# A helical minibinder on the loops of a DUF3630 protein

The surface this binder covers is made mostly of loops, where tryptophan and leucine side chains lie beside a glycine–alanine stretch with accessible backbone. A helix adds a proline, and a strand adds a glutamate. The target is a DUF3630 family protein from Alteromonadaceae, and the binder has 65 residues. All structures and binding effects here are model predictions, and experiments might show otherwise.

Target sequence: MQNLTKEDIQQHAVVNEQSVEIRVALPLTPLKTQQWAEKFCGLFDFKLSETDWGADRFQAVITANKGDTDLQCMLCIEWLCEAIWLEPIGTQQSPSIILNYLIQQ

Starting binder: MSLSLEERIIIVLNAIEEFIEYYAEAIKKNPDGETRRELIKKFIWYLDEYVKYKKMLEEVRKENQ

Structure prediction before any mutation:
Amino acid sequence: MQNLTKEDIQQHAVVNEQSVEIRVALPLTPLKTQQWAEKFCGLFDFKLSETDWGADRFQAVITANKGDTDLQCMLCIEWLCEAIWLEPIGTQQSPSIILNYLIQQ
Amino acid sequence: MSLSLEERIIIVLNAIEEFIEYYAEAIKKNPDGETRRELIKKFIWYLDEYVKYKKMLEEVRKENQ
């Protein structure tokens, strides 16, 4: 967790049909998960909101409103699937737009 | 190195235990009303999830023996 950097995320972000997967180590406790999400959002200038905790899943709405950018997506972490990913929210968002934003930061 | 399925289920069970304790304490602090009812619903939900994932862990351990 202390090694989470912009570069690590940018190097390990992968677009698929529905999302941008971030292939880094998962946080292993609820506290570390909240800290991970806050750190990730700080690194990429997202505003974190609407956190929701299930048993196997954490999710939150994240938004970026800087300059001409108006981006909204869902940050998701699922432990049994060992996955962290970002899903676009709304009809004007796409995984490619999310990835381009991450790379340019 | 990825985590084994067993390790991932244990992580989930540990998180559920934290939520069970959180809701148990919250119920104690809310003696009546709609808030207490909602907290009890959450508490019961996490108890049910604990049983589900505990059974899953036992299944995985039997397969790994």

The binder's helix 1 runs from Arg8, beside target Leu80 and Glu82, to Phe19, against target Pro30 and Trp53. Helix 2 covers target Gly54 and Ala55. Every edit is to the binder, and each variant is built on and compared with the best design so far.

## Helix 2 and the target's glycine–alanine loop

Problem: What does Met1→Ser/Trp45→Tyr/Tyr46→Phe do to the starting design?

Solution: The predicted effect is positive, and all three edits are carried forward. Like the tryptophan, Tyr45 rests on target Gly54, and it adds a hydrogen bond to the backbone of Ala55. Phe46, lacking a hydroxyl, gives up a hydrogen bond to the backbone of target Trp53 and settles on Gly54. Ser1 grazes target Glu82, where methionine had no lasting contact. Elsewhere, binder Lys42 gains a salt bridge to target Asp52, and binder Tyr53 reaches target Leu80. Flat rings plausibly suit glycine's exposed backbone, but no single edit can take the credit.

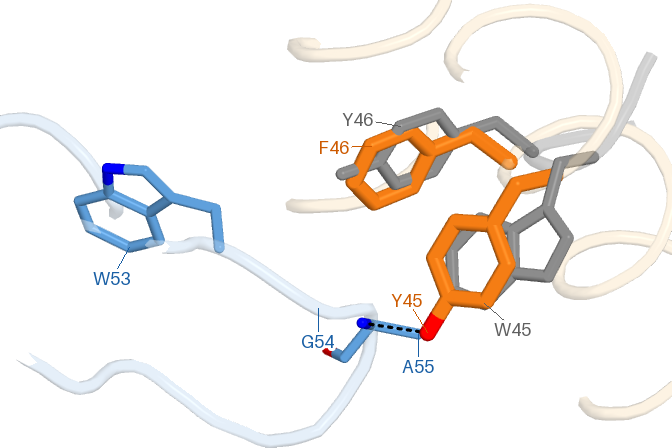
Trp45→Tyr/Tyr46→Phe beside target Trp53, Gly54 and Ala55, with old side chains gray, new ones orange and target residues blue. The close-ups each come from a single predicted structure, whose polar contacts are dashed; the text goes by what most predictions agree on, which may be fewer bonds.

Problem: How does Glu49→Met/Tyr53→Ser, further along helix 2, fare?

Solution: Predicted affinity is far lower. Both original residues lean on target Ala55, and Tyr53 also covers Leu80, whereas the variant cannot be placed reliably. Serine may be too short to replace the ring.

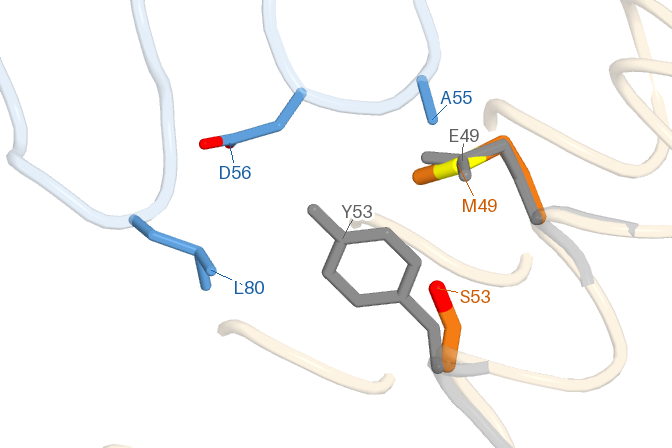
Glu49→Met/Tyr53→Ser laid onto the earlier pose, near target Ala55, Asp56 and Leu80.

Problem: What about Ser2→Asn/Glu49→Val?

Solution: This is predicted to impair binding greatly. Ser2, in the opening loop, only brushes target Glu82, while Glu49 lies against Ala55. The model finds no dependable pose afterwards. Valine's branching may sit poorly in this helical turn, though its effect is not isolated.

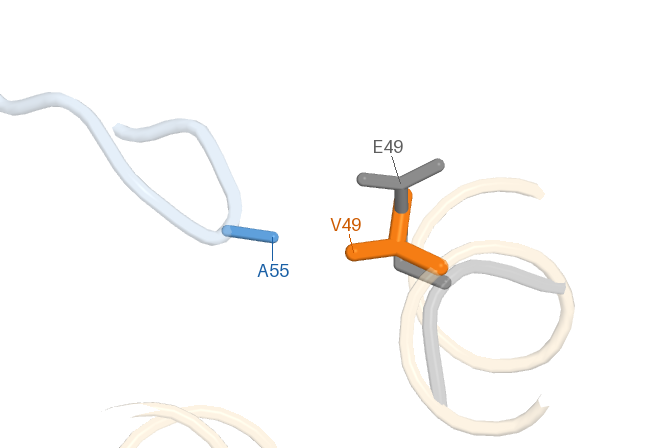
Glu49→Val laid onto the earlier pose, beside target Ala55.

Problem: What follows from Leu5→Asp/Ile9→Lys/Tyr45→Thr, across both helices?

Solution: The variant is much less likely to bind, by the model, and its placement is uncertain. Charges replace two nonpolar side chains that skim target Leu80. Threonine probably also lacks the reach to cover target Gly54 and keep tyrosine's hydrogen bond to Ala55.

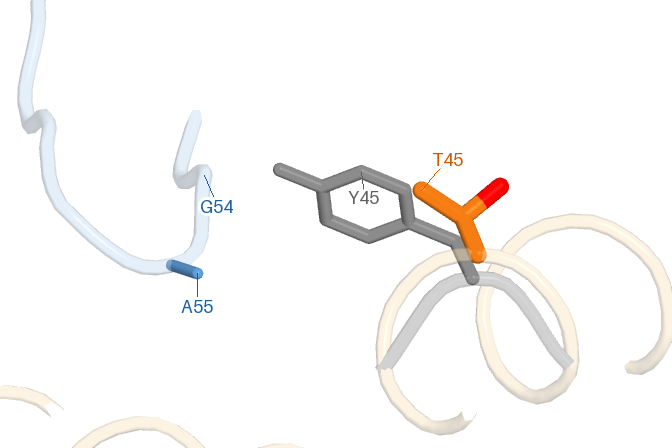
Tyr45→Thr laid onto the earlier pose, beside target Gly54 and Ala55.

## Helix 1 and its neighbours

Problem: Which way does Leu3→Tyr/Phe46→Val move the prediction?

Solution: The predicted effect is strongly negative, with no trustworthy pose. Leu3, in the opening loop, hydrogen-bonds to target Glu82 through its backbone, which tyrosine could do in principle. The trouble may be extra bulk there, or the loss of the Phe46 ring from target Gly54.

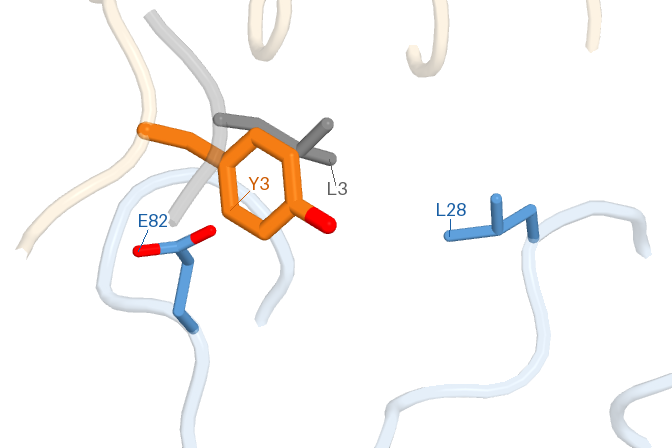
Leu3→Tyr laid onto the earlier pose, near target Leu28 and Glu82.

Problem: What happens with Glu18→Tyr/Glu49→Met, which removes a charge from each helix?

Solution: Predicted affinity is lower. Tyr18 still meets target Pro30 and Met49 still meets target Ala55, so the contacts do not explain the drop. Since Met49 is compatible with a bound pose here, Tyr53→Ser becomes the likelier cause of the earlier large loss.

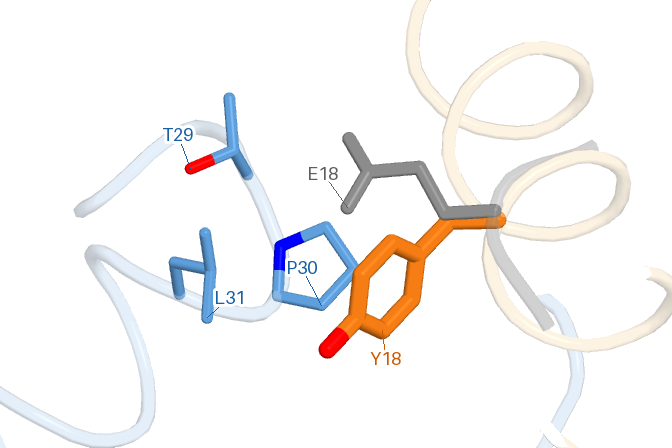
Glu18→Tyr beside target Thr29, Pro30 and Leu31.

Problem: How does the design respond to Val12→Phe/Tyr53→Asn/Met56→Tyr?

Solution: The edits are predicted to impair binding severely, and the model cannot settle on a complex. Val12 nestles among target Ala55, Asp56 and Leu80, with Tyr53 sharing that patch and Met56 just reaching Leu80. Phenylalanine may crowd the site, while asparagine offers less nonpolar cover than tyrosine.

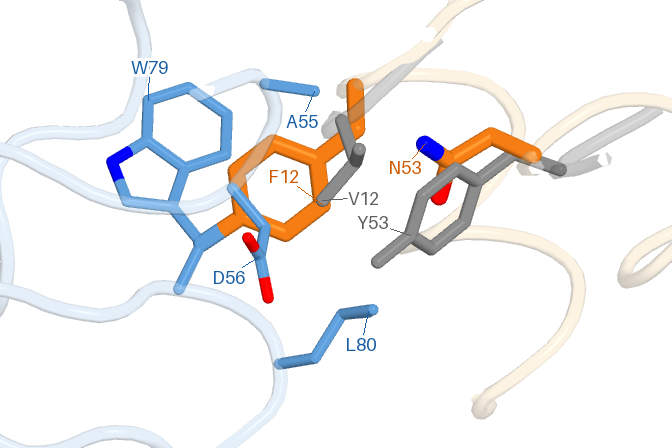
Val12→Phe/Tyr53→Asn near target Ala55, Asp56, Trp79 and Leu80.

Problem: What would you expect of Arg8→Lys/Phe19→Glu/Phe46→Tyr?

Solution: By the model, binding is far less likely, and no reliable pose emerges. Arg8 hydrogen-bonds to the backbone of target Leu80, and lysine keeps its charge but not its geometry. Glutamate puts a charge where Phe19 meets the rings of target Pro30 and Trp53. Tyr46 is accommodated in the starting design, so the other two edits seem more suspect.

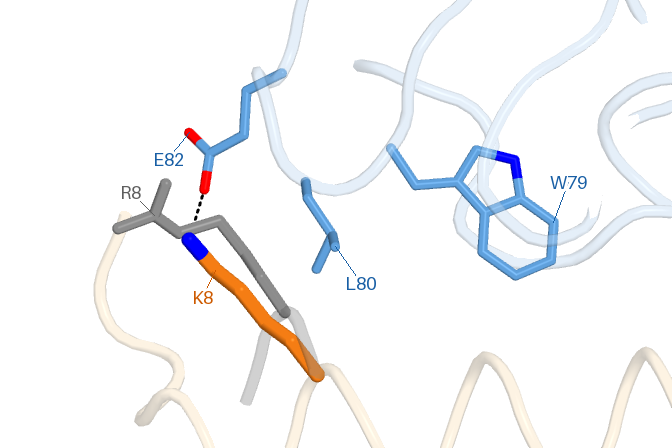
Arg8→Lys beside target Trp79, Leu80 and Glu82.

Problem: And Leu3→Lys/Val12→Asn/Ile16→Val?

Solution: Predicted affinity is much lower, and the new contacts cannot be read with confidence. Beforehand, Leu3 bonds to target Glu82, and both Val12 and Ile16 touch target Ala55. Burying a polar amide at position 12 could be costly, though the other edits may contribute.

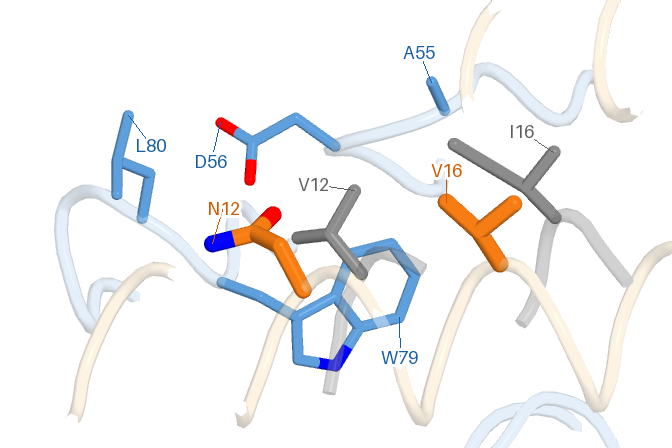
Val12→Asn/Ile16→Val near target Ala55, Asp56, Trp79 and Leu80.

## Around target Trp79 and Leu80

Problem: What comes of Arg8→Asn/Tyr53→Leu, one edit on each helix?

Solution: The predicted effect is large and negative, leaving the binder's position unresolved. Asparagine is probably too short to lie along target Leu80 and Glu82 as arginine does. Leucine is nonpolar, but may not span target Ala55 and Leu80 like the tyrosine ring.

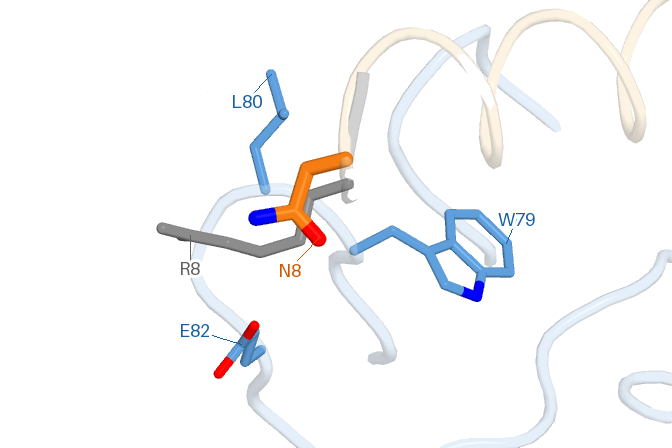
Arg8→Asn beside target Trp79, Leu80 and Glu82.

Problem: How does Ile11→Leu/Tyr45→Thr compare with the best design so far?

Solution: It is far less likely to bind, by the model, which offers no firm pose. Ile11, on helix 1, fits against target Leu28 and Trp79, and leucine changes its shape. Tyr45→Thr appears in a second large loss, which suggests, without proving, that the tyrosine's contacts with target Gly54 and Ala55 matter.

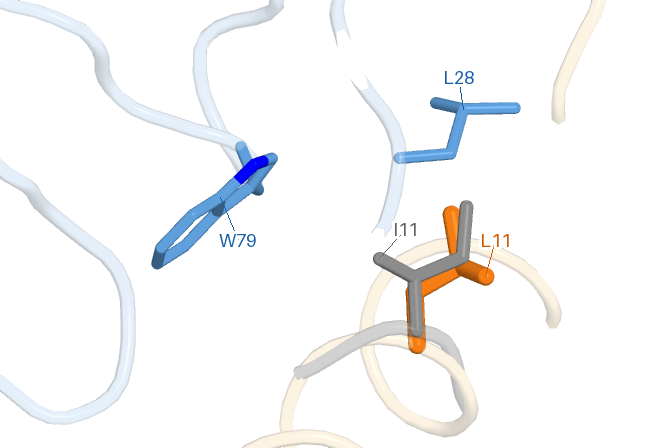
Ile11→Leu beside target Leu28 and Trp79.

Problem: Suppose the edits are Arg8→Ile/Tyr53→Leu. What then?

Solution: They are predicted to impair binding sharply, with no convincing complex. Isoleucine's side chain cannot donate arginine's hydrogen bond to target Leu80. However, Leu53 again replaces the ring over target Ala55 and Leu80, so the two effects cannot be separated.

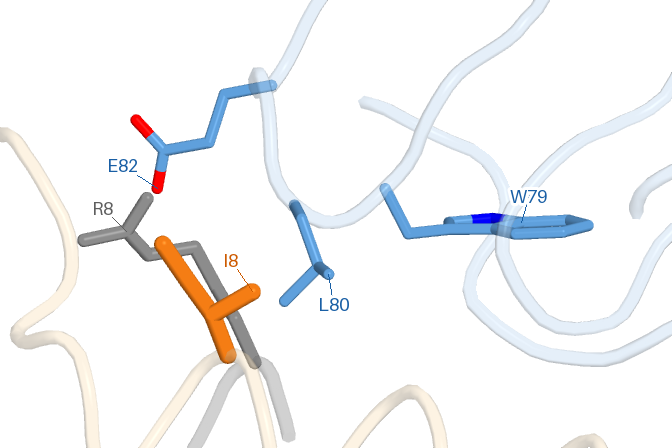
Arg8→Ile beside target Trp79, Leu80 and Glu82.

Problem: What is the effect of Glu18→Pro/Tyr53→Ile?

Solution: Predicted affinity is far lower, and the pose is in doubt. Proline lacks a backbone amide hydrogen and may distort helix 1 where Glu18 meets target Pro30. Isoleucine may also be a poor substitute for the ring against target Ala55 and Leu80.

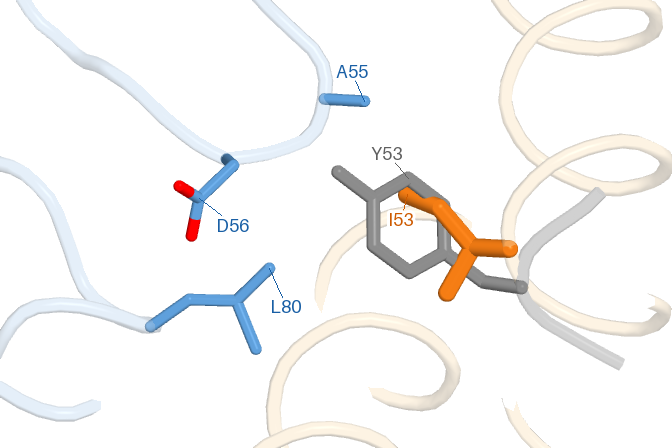
Tyr53→Ile near target Ala55, Asp56 and Leu80.

Problem: Where does Arg8→Met/Val12→Arg/Phe19→Tyr, all on helix 1, lead?

Solution: The predicted effect is strongly negative, and the binder has no assured placement. Methionine cannot supply Arg8's hydrogen bond to target Leu80. Arg12 might complement target Asp56 in charge, but is probably too large for valine's niche. Tyr19 adds a hydroxyl where phenylalanine meets target Pro30 and Trp53.

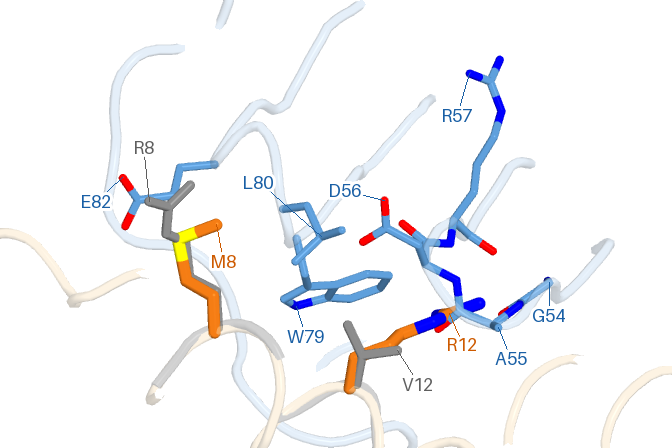
Arg8→Met/Val12→Arg laid onto the earlier pose, near target Ala55, Asp56, Trp79, Leu80 and Glu82.

## Target Pro30 and the nearby loops

Problem: What does the model make of Glu18→Ile/Phe46→Ser?

Solution: It finds the variant much less likely to bind and cannot position it securely. Isoleucine changes the side chain next to target Pro30, while serine removes the helix 2 ring from Gly54. A small polar residue probably leaves that flat surface uncovered.

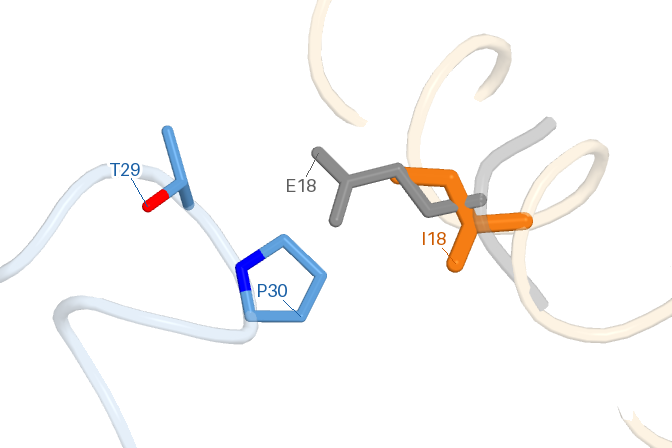
Glu18→Ile beside target Thr29 and Pro30.

Problem: How about Ser1→Tyr/Phe19→Val/Phe46→Leu?

Solution: Predicted affinity is much lower, without a credible pose. Ser1 has only a glancing contact with target Glu82, whereas Phe19 covers Pro30 and Trp53, and Phe46 covers Gly54. Both rings give way to smaller hydrophobic groups, hinting that nonpolar character alone is not enough.

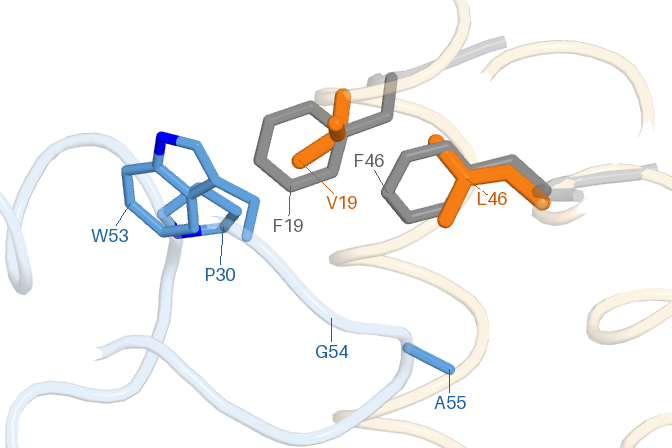
Phe19→Val/Phe46→Leu near target Pro30, Trp53, Gly54 and Ala55.

Problem: What results from Ile11→Val/Ile16→Val, both on helix 1?

Solution: The pair is predicted to improve binding and is carried forward. Each side chain loses a carbon but keeps its partners: target Leu28 and Trp79 for Val11, and Ala55 for Val16. Binder Leu3 now reaches target Leu28, and Arg8 gains a salt bridge to target Glu82. The smaller residues may let the helix seat more closely, though their shares are unknown. Val16's presence here also suggests that the earlier loss involving it owed more to Lys3 or Asn12.

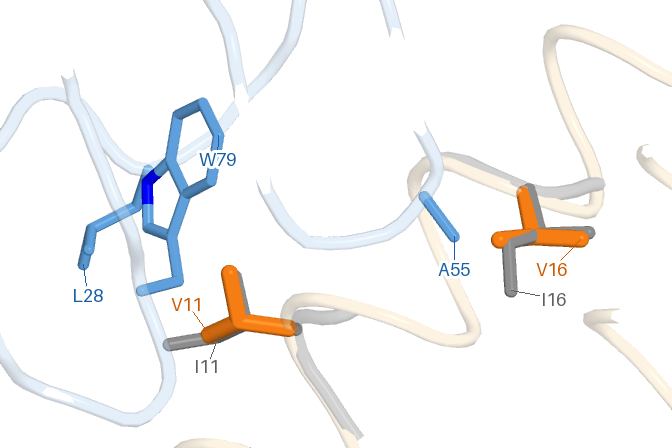
Ile11→Val/Ile16→Val near target Leu28, Ala55 and Trp79.

Problem: What does Ala15→Gly/Phe46→Val/Tyr53→Phe do to the best design so far?

Solution: The predicted effect is large and negative. Gly15 keeps only a trace of alanine's contact with target Pro30, and Val46 loses hold of Gly54. Phe53 stays on target Ala55 but trades Leu80 for Asp56. Binder Glu18 and Phe19 pick up target Leu31, and binder Tyr23 meets target Trp53. Meanwhile, Leu3 and Val11 leave target Leu28, and Arg8's salt bridge breaks. The binder appears to tip toward the far end of helix 1, a shift that cannot be assigned to one edit.

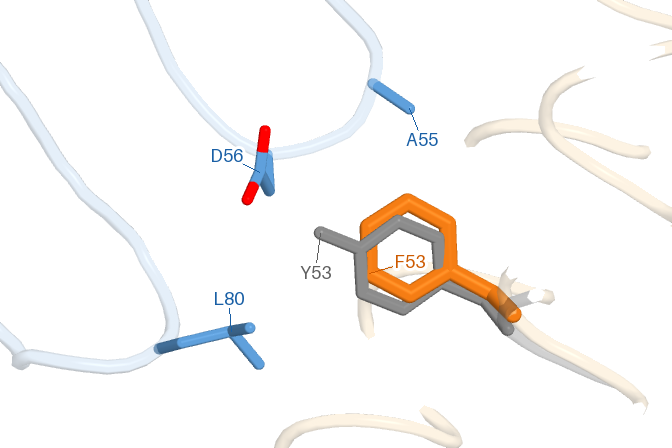
Tyr53→Phe near target Ala55, Asp56 and Leu80.

## The whole interface

The best design overall carries Met1→Ser/Ile11→Val/Ile16→Val/Trp45→Tyr/Tyr46→Phe. Its predicted affinity is far higher than the starting design's, and its interface is modelled with confidence.

Final binder: SSLSLEERIIVVLNAVEEFIEYYAEAIKKNPDGETRRELIKKFIYFLDEYVKYKKMLEEVRKENQ

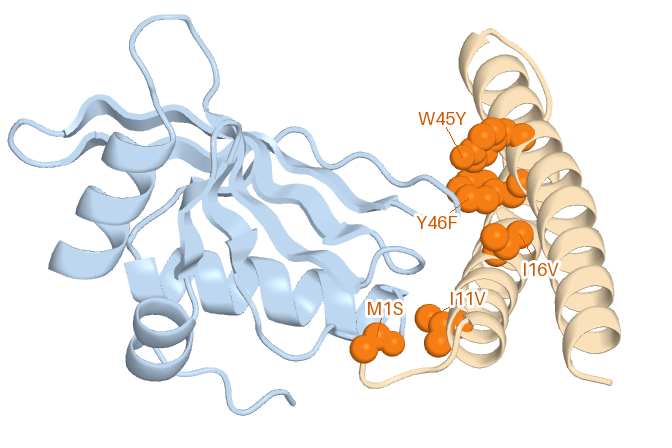
The final complex, with the target pale blue, the binder pale orange and side chains that differ from the start as orange spheres.

What does this target want from a binder? Because the edits come in groups, each position's preference is an inference. The predictions favor small nonpolar residues along the middle of helix 1: Val11 against target Leu28 and Trp79, Val12 and Val16 around Ala55, and Ala15 on Pro30. Around them they favor aromatic rings, with Phe19 on target Pro30 and Trp53, Tyr45 and Phe46 over Gly54, and Tyr53 bridging Ala55 and Leu80.

Polar contacts complete the modelled interface. Binder Arg8 engages target Glu82 and the Leu80 backbone, Leu3's backbone also bonds to Glu82, Tyr45 bonds to the Ala55 backbone, and Lys42 pairs with Asp52. The predictions favor keeping these, along with binder Glu18 and Glu49. They weigh against replacing Arg8, putting bulky or polar residues at position 12, exchanging the interface rings for smaller non-aromatic side chains, and introducing proline or glycine into the binding face of helix 1.